Editing a nanobody against a Microbacterium DUF2087 protein

A proline, set among aspartates and isoleucines in a loop near the amino terminus, marks the site considered here. The target is a DUF2087 domain-containing protein from Microbacterium sp. GCS4, possibly one domain of it, and the binder is a 124-residue nanobody. All structures and effects on binding are computed, and none has been tested by experiment.

Target sequence: MIRGEDNPIDLSRWIDADGRITQYPRRAAARAALLQTIGEGLLQPGEHLTEPEVNSRLERHTDDIPTLRRYLIVHGVLSRDADGSAYWRT

Starting nanobody: QVQLQESGGGLVQAGGSLRLSCATSTHISRRYSLAWFRQAPGKEREFVAVLYLFLGRTDYANSVKNRFTISRDNAKNTVYLQMNSLKPEDTAVYYCAALEGLRLTYDPDYYSNWGQGTQVTVSS

Folding the sequences together gives this model.
């Protein structure tokens, strides 16, 4: 669901027209909003993916896949097994 | 300035299908969101479906989810709304709209370009 019905979620400072991240927000709240938006388009609820499968989908958004994947985990957008064998939407 | 023109509306029996088309005056860059809204008499304009080109992502209002599909034929500069399993409560004027910028919203007040609308009437 889109956030901020009074204000759009504006991604223009953080992504380009191809959906690639050009910079991460320094403020945690703005960064969380970007990451939630990406996560909602990345996996459907109930999907479980291996790390190579997650990495393949992340390629649309970045060349620095480990950074984006880590952010998605740290911000609680994705969850993973302790050994990293499966990822899913939190 | 992008101009939008809807077509494909009409009268259809409940349970039927229609496909609406929205022709754009020029190729739409990936910076745009392309959306359908609808307005029944005496009601506010309501969100139906959106295609965020810059993300390759679609969203739908809960009332139409699994019955309606938004899509785009880039070669024909046309956005479609396929409407299946139509109900009388789907009766409305349907509008195609565009929002430039990398912005996500269902609020019609932010959409800058609008078609003239096409009437859809679903009889019981």
């Amino acid at each position: 669901m889109i956030r901020g019905e009074d204000n759009p979620i504006d991604l223009s400072r953080w992504i380009d027209a191809d959906g690639r991240i050009t910079q991460y927000p320094r403020r945690a709240a703005a960064r969380a909003a970007l990451l939630q938006t990406i996560g909602e388009g990345l996996l459907q609820p109930g999907e479980h993916l291996t790390e190579p499968e997650v990495n393949s989908r992340l390629e649309r958004h970045t060349d620095d896949i480990p950074t984006l994947r880590r952010y998605l985990i740290v911000h609680g957008v994705l969850s993973r097994d302790a050994d990293g064998s499966a990822y899913w939407r939190t | 300035q992008v101009q939008l023109q809807e077509s494909g509306g009409g009268l259809v029996q409940a349970g039927g299908s229609l496909r609406l088309s929205c022709a754009t005056s020029t190729h739409i860059s990936r910076r745009y969101s392309l959306a359908w809204f609808r307005q029944a008499p005496g009601k506010e304009r309501e969100f139906v479906a959106v295609l965020y080109l810059f993300l390759g992502r679609t969203d739908y209002a809960n009332s139409v989810k699994n019955r309606f599909t938004i899509s785009r034929d880039n070669a024909k500069n046309t956005v479609y709304l396929q409407m299946n399993s139509l109900k009388p409560e789907d009766t409305a004027v349907y509008y195609c709209a565009a929002l430039e910028g990398l912005r996500l919203t269902y609020d019609p007040d932010y959409y800058s370009n609008w078609g003239q609308g096409t009437q859809v009437t679903v009889s019981s």

Residues are numbered sequentially along each chain, without an antibody numbering scheme. In the starting model, the binder's CDR3 loop runs beside the target's Pro8, pairing backbone to backbone with Ile9 and Leu11. CDR1 meets the target's Ala17 and Asp18, while CDR2 reaches its Ile15, Ala17 and Gly19 and the helical residues Thr37, Glu40 and Arg60.

Mutant 1. We change leucine 55 to methionine in CDR2, and the predicted result is far weaker binding. Leu55 hydrogen-bonds through its backbone to the target's Arg60, whereas the mutant cannot be placed reliably. Methionine has the same backbone, so that bond does not explain the loss; perhaps leucine's branched shape steadies the loop. The starting design stays.

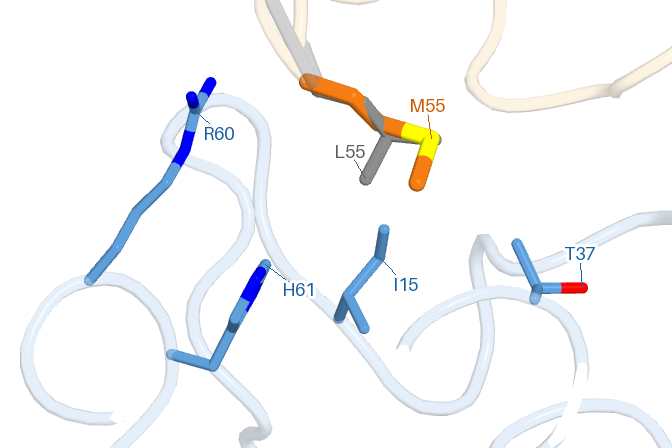
Leucine 55 to methionine, laid onto the earlier pose near the target's Ile15, Thr37, Arg60 and His61, with the old side chain gray, the new one orange and target residues blue. Throughout, dashed lines are the polar contacts of just the one model drawn; the text goes by what most predictions agree on, which may be fewer bonds.

Mutant 2. Changing arginine 103 to threonine in CDR3 increases the predicted affinity. Both side chains rest against the target's Asp10, and the arginine forms no salt bridge there. The gains appear next door: the binder's Leu104 now packs on the target's Ile9 and Thr37, and its Thr105 hydrogen-bonds to the target's Asp6. Threonine favors an extended backbone and may help seat this stretch. This becomes the best design so far.

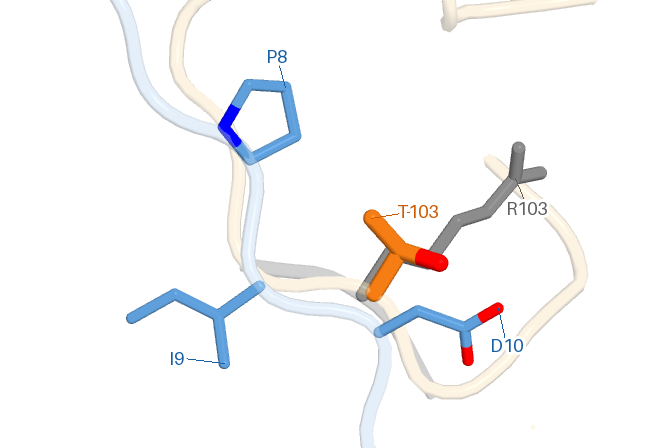
Arginine 103 to threonine, with the target's Pro8, Ile9 and Asp10.

Mutant 3. If we change glycine 56 to aspartate in CDR2, we see tighter binding in the model. Either residue only grazes the target's Arg60, so the contacts do not account for the gain, although a negative charge near an arginine is plausibly helpful. Asp56 is carried forward with Thr103.

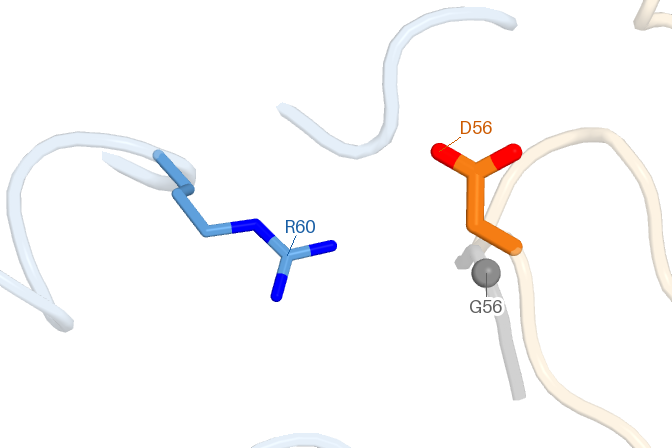
Glycine 56 to aspartate, with the target's Arg60.

Mutant 4. With leucine 102 to proline and leucine 104 to valine, both in CDR3, the nanobody is predicted to bind far worse. The backbone pairing survives, but Pro102 covers only the target's Leu11 and Ser12, giving up Ile15, Asp16 and Ala17. Val104 touches the target's Ile2 in place of Ile9, Leu11 and Thr37. The binder's Arg30 also loses its salt bridge to the target's Asp18. Shorter side chains probably leave the surface underfilled, though we cannot divide the blame. Both leucines stay.

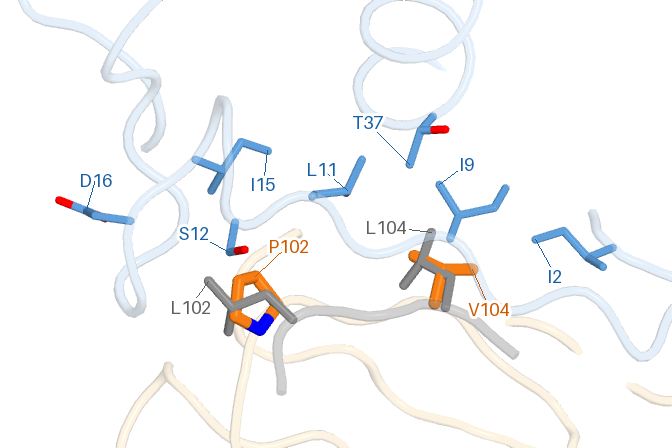
Leucine 102 to proline and leucine 104 to valine, with the target's Ile2, Ile9, Leu11, Ser12, Ile15, Asp16 and Thr37.

Mutant 5. Changing tyrosine 110 to threonine in CDR3 sharply decreases the predicted affinity. Tyr110 lies against the target's Pro8, and without it no dependable complex emerges. Aromatic rings pack well on proline, and threonine likely offers too little surface to substitute. The edit is dropped.

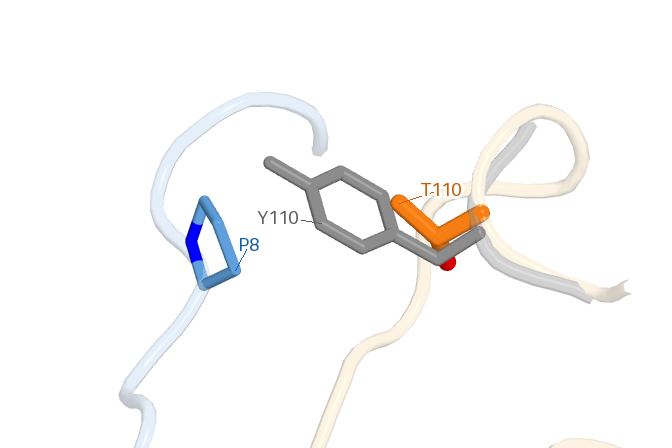
Tyrosine 110 to threonine, laid onto the earlier pose beside the target's Pro8.

Mutant 6. If we change tyrosine 106 to threonine in CDR3, modelled binding holds about steady. Tyr106 packs on the target's Ile2, while Thr106 makes no lasting contact. Meanwhile the binder's Leu55 gains the target's Ile15, and its Asp107 no longer crowds the target's like-charged Asp6. Either the ring contributes little or these shifts compensate. The best design so far keeps Tyr106.

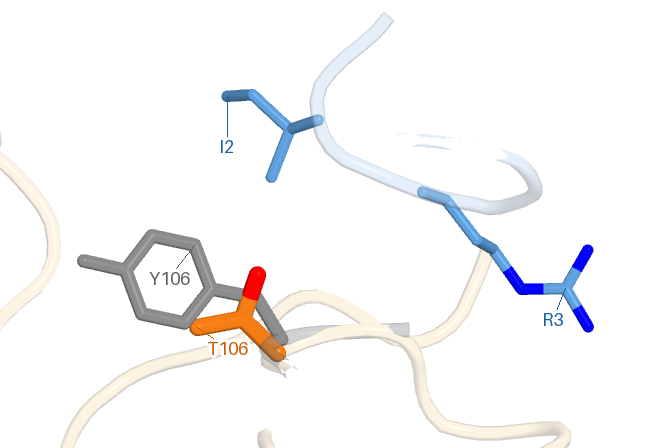
Tyrosine 106 to threonine, with the target's Ile2 and Arg3.

Mutant 7. For leucine 104 to phenylalanine, the prediction is much poorer binding. Leu104 fits against the target's Ile9, Leu11 and Thr37 while its backbone pairs with Ile9; the mutant has no trustworthy placement. Phenylalanine is also hydrophobic, which suggests that size and shape matter here. Leucine is retained.

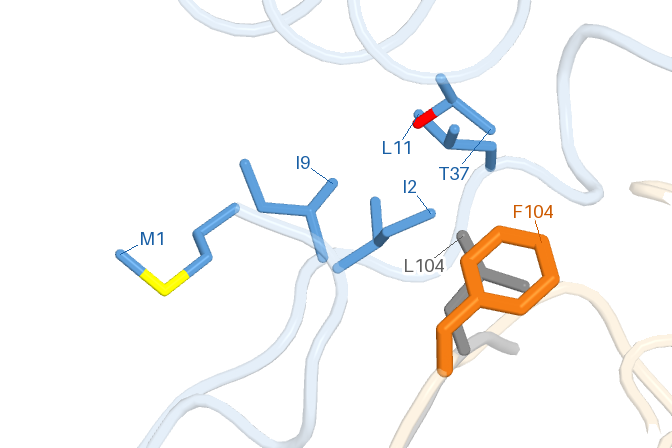
Leucine 104 to phenylalanine, with the target's Met1, Ile2, Ile9, Leu11 and Thr37.

Mutant 8. Changing threonine 103 to isoleucine together with threonine 105 to isoleucine greatly lowers the computed affinity. These CDR3 threonines rest on the target's Asp10 and Pro8, respectively, and the mutant's position is uncertain. Isoleucine keeps the branching but replaces a hydroxyl with hydrocarbon, which may suit this acidic loop poorly. Either edit could be responsible, and neither is kept.

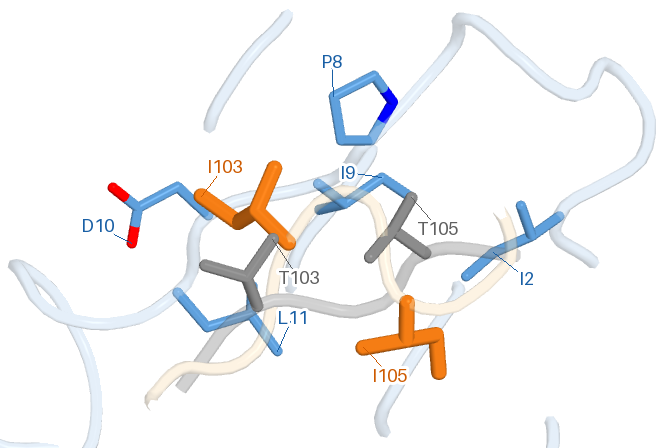
Threonines 103 and 105 to isoleucine, laid onto the earlier pose with the target's Ile2, Pro8, Ile9, Asp10 and Leu11.

Mutant 9. If we change leucine 102 to serine, we see looser predicted binding. Ser102 keeps the backbone bond to the target's Leu11, packs on it, and adds a hydrogen bond to the backbone of Ile15. It loses leucine's packing on the target's Ser12, Ile15, Asp16 and Ala17. The salt bridge to the target's Asp18 passes from the binder's Arg30 to Arg31, and its Phe54 slips off the target's Ala17. As with proline, lost coverage accompanies a shift in neighboring loops, suggesting that leucine's bulk holds this region together. Leu102 stays.

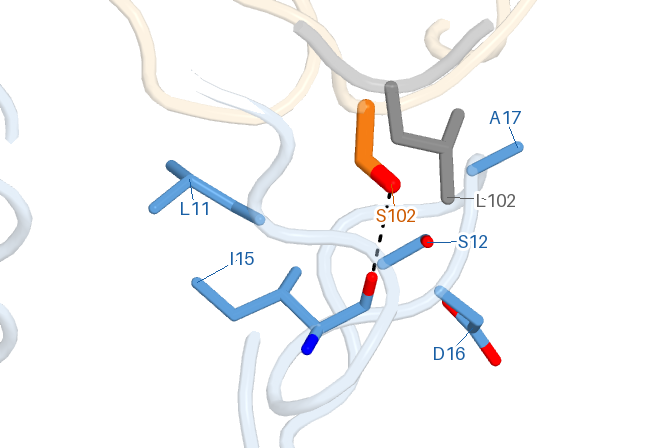
Leucine 102 to serine, with the target's Leu11, Ser12, Ile15, Asp16 and Ala17.

Mutant 10. With aspartate 56 to glutamate and leucine 104 to lysine, the nanobody is expected to bind far worse. No convincing arrangement is found. The first edit preserves the charge near the target's Arg60, while the second brings a charge to the largely nonpolar patch of its Ile9, Leu11 and Thr37. Lysine is the likelier culprit, but the pair cannot prove it. Both edits are dropped.

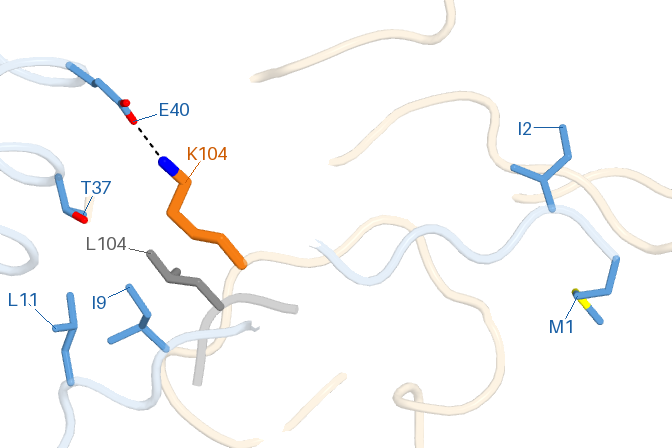
Leucine 104 to lysine, with the target's Met1, Ile2, Ile9, Leu11, Thr37 and Glu40.

Mutant 11. Changing tyrosine 110 to glutamate steeply reduces the predicted affinity. The packing on the target's Pro8 gives way to an unresolved complex. Glutamate is longer than threonine but likewise lacks a flat face, which supports the inference that the ring matters. Tyr110 remains.

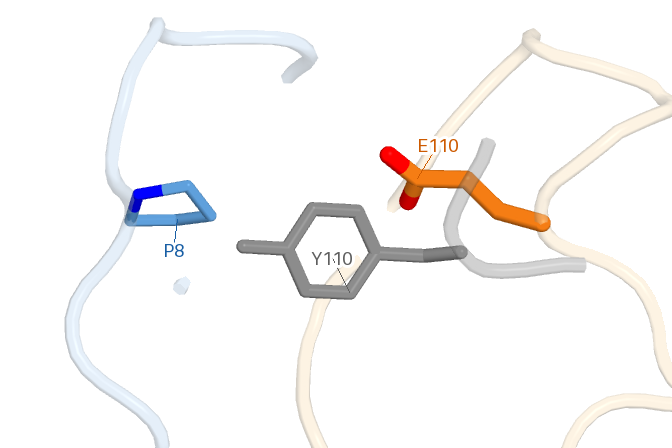
Tyrosine 110 to glutamate, with the target's Pro8.

Mutant 12. If we change aspartate 107 to lysine in CDR3, computed binding is essentially unchanged. Asp107 sits near the like charge of the target's Asp6, whereas Lys107 packs on Asp6 and Pro8 without a salt bridge. The repulsion is probably mild, perhaps screened by water. The best design so far stands.

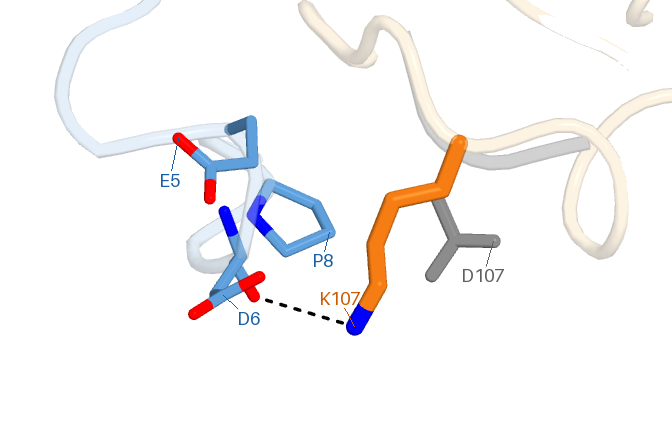
Aspartate 107 to lysine, with the target's Glu5, Asp6 and Pro8.

Mutant 13. For leucine 104 to tyrosine, the model gives far weaker binding. Leucine's fit against the target's Ile9, Leu11 and Thr37 is replaced by no credible binding mode. Tyrosine thus fares like phenylalanine, suggesting that the space accommodates a rigid ring poorly. The edit is set aside.

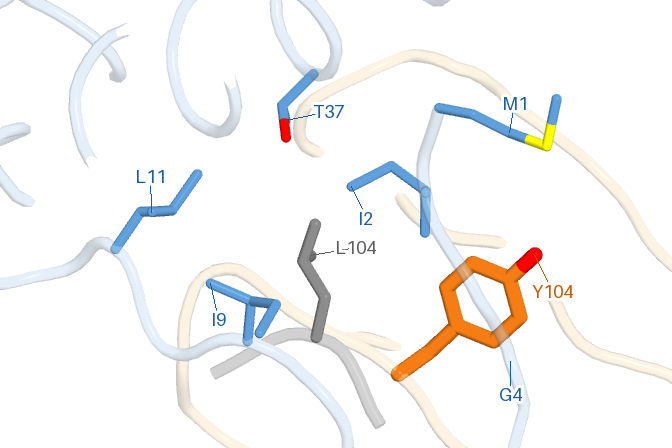
Leucine 104 to tyrosine, with the target's Met1, Ile2, Gly4, Ile9, Leu11 and Thr37.

Mutant 14. Changing arginine 30 to valine in CDR1 and phenylalanine 54 to leucine in CDR2 greatly decreases the expected affinity. Arg30 hydrogen-bonds to the backbone of the target's Ala17 and forms a salt bridge with Asp18. Phe54 covers the target's Ile15 and Ala17 and pairs with the backbone of Gly19. The mutant cannot be positioned with confidence. Valine cannot make arginine's polar bonds and leucine offers less surface than the ring, so either could contribute. Neither is kept.

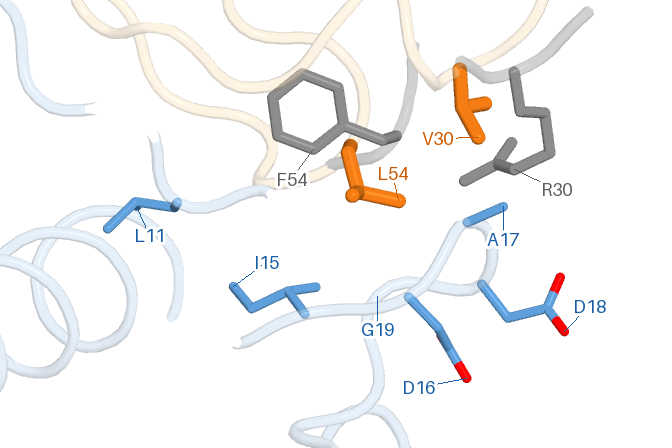
Arginine 30 to valine and phenylalanine 54 to leucine, with the target's Leu11 and Ile15 through Gly19.

Mutant 15. If we change phenylalanine 54 to aspartate and tyrosine 110 to lysine, we see much looser predicted binding. Charges replace the rings that cover the target's Ile15, Ala17 and Pro8, and the complex is poorly defined. Losing Tyr110 is costly by itself, so this says little about position 54 alone. Both rings stay.

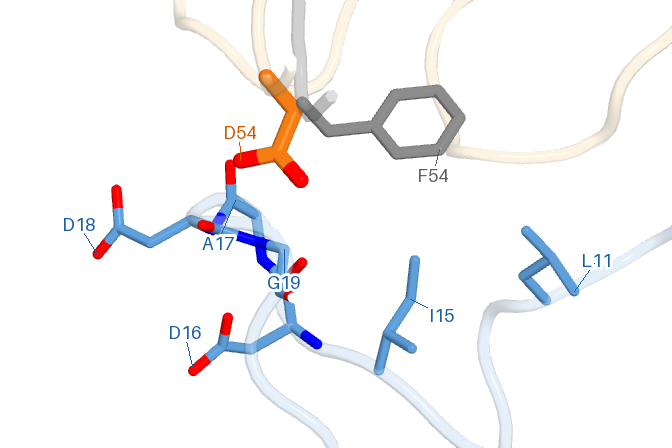
Phenylalanine 54 to aspartate, laid onto the earlier pose with the target's Leu11 and Ile15 through Gly19.

Mutant 16. With aspartate 107 to asparagine, the nanobody is predicted to bind about the same. Neutral Asn107 removes the like-charge pairing and just brushes the target's Asp6. Negative, positive and neutral residues all perform similarly, so charge here appears unimportant. Asp107 is retained.

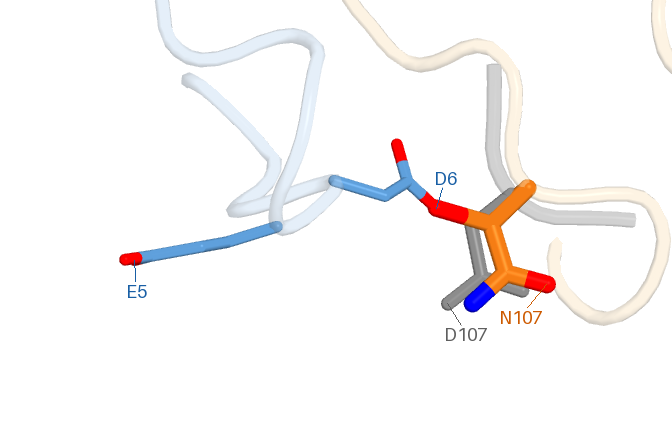
Aspartate 107 to asparagine, with the target's Glu5 and Asp6.

Mutant 17. Changing arginine 57 to glutamine and threonine 58 to isoleucine in CDR2 increases the modelled affinity. Gln57 keeps the hydrogen bond to the backbone of the target's Thr37 and trades a salt bridge with Glu40 for packing on Gly41. Neither residue at position 58 holds a steady contact, while the binder's Leu55 gains the target's Ile15. Glutamine may lie closer to the helix, or isoleucine may stabilize the binder; the pair does not distinguish these. Both edits join the best design so far.

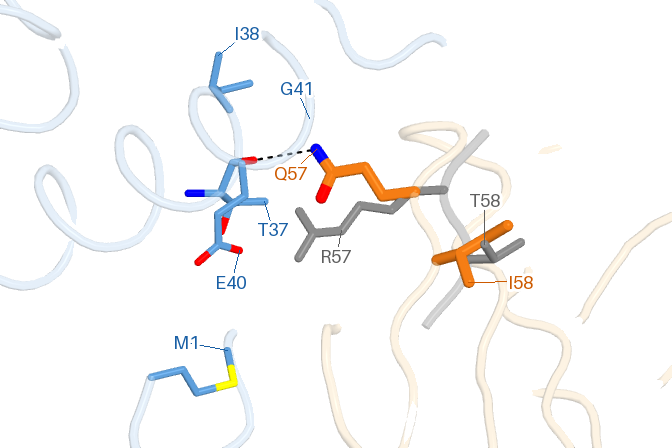
Arginine 57 to glutamine and threonine 58 to isoleucine, with the target's Met1, Thr37, Ile38, Glu40 and Gly41.

Mutant 18. If we change arginine 31 to lysine in CDR1, predicted binding stays about level. Both residues are positive and scarcely reach the target's Ala17, so little changes at the interface. Arg31 stays.

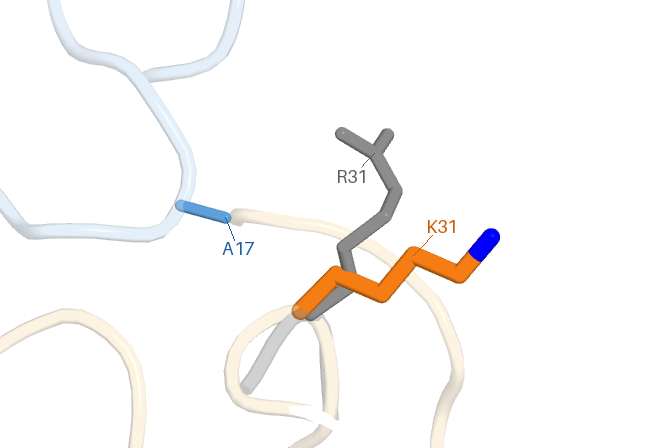
Arginine 31 to lysine, with the target's Ala17.

The best design overall is mutant 17, which carries Asp56, Gln57, Ile58 and Thr103. It is predicted to bind far better than the starting nanobody, with moderate confidence in the modelled interface. In this model, the binder's Asp56 and Asp59 form salt bridges with the target's Arg60 and Arg3, respectively.

Final nanobody: QVQLQESGGGLVQAGGSLRLSCATSTHISRRYSLAWFRQAPGKEREFVAVLYLFLDQIDYANSVKNRFTISRDNAKNTVYLQMNSLKPEDTAVYYCAALEGLTLTYDPDYYSNWGQGTQVTVSS

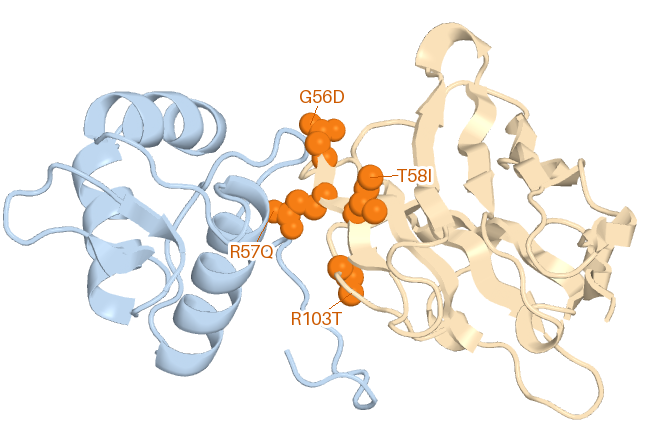
The final complex, with the target pale blue, the binder pale orange and side chains that differ from the start as orange spheres.

For this target, the predictions favor a CDR3 that pairs with the backbone of the target's Ile9 and Leu11 and adds closely fitting side chains. The binder needs leucine's bulk at 102, over the target's Ser12, Ile15 and Asp16, and another leucine at 104, against its Ile9, Leu11 and Thr37. Between them, threonine does better than arginine, and Tyr110 supplies a ring for the target's Pro8.

In CDR2, the predictions favor leucine at 55, aspartate at 56 near the target's Arg60, and Gln57 with Ile58 as a pair. The binder's Arg30, Phe54 and Thr105 are worth keeping, although each is edited only in combination. Positions 31, 106 and 107 tolerate the replacements tried. The changes to avoid are serine at 102, a ring at 104, methionine at 55 and loss of the ring at 110. Proline at 102, valine or lysine at 104, and isoleucines at 103 and 105 are also suspect, on the weaker evidence of paired edits.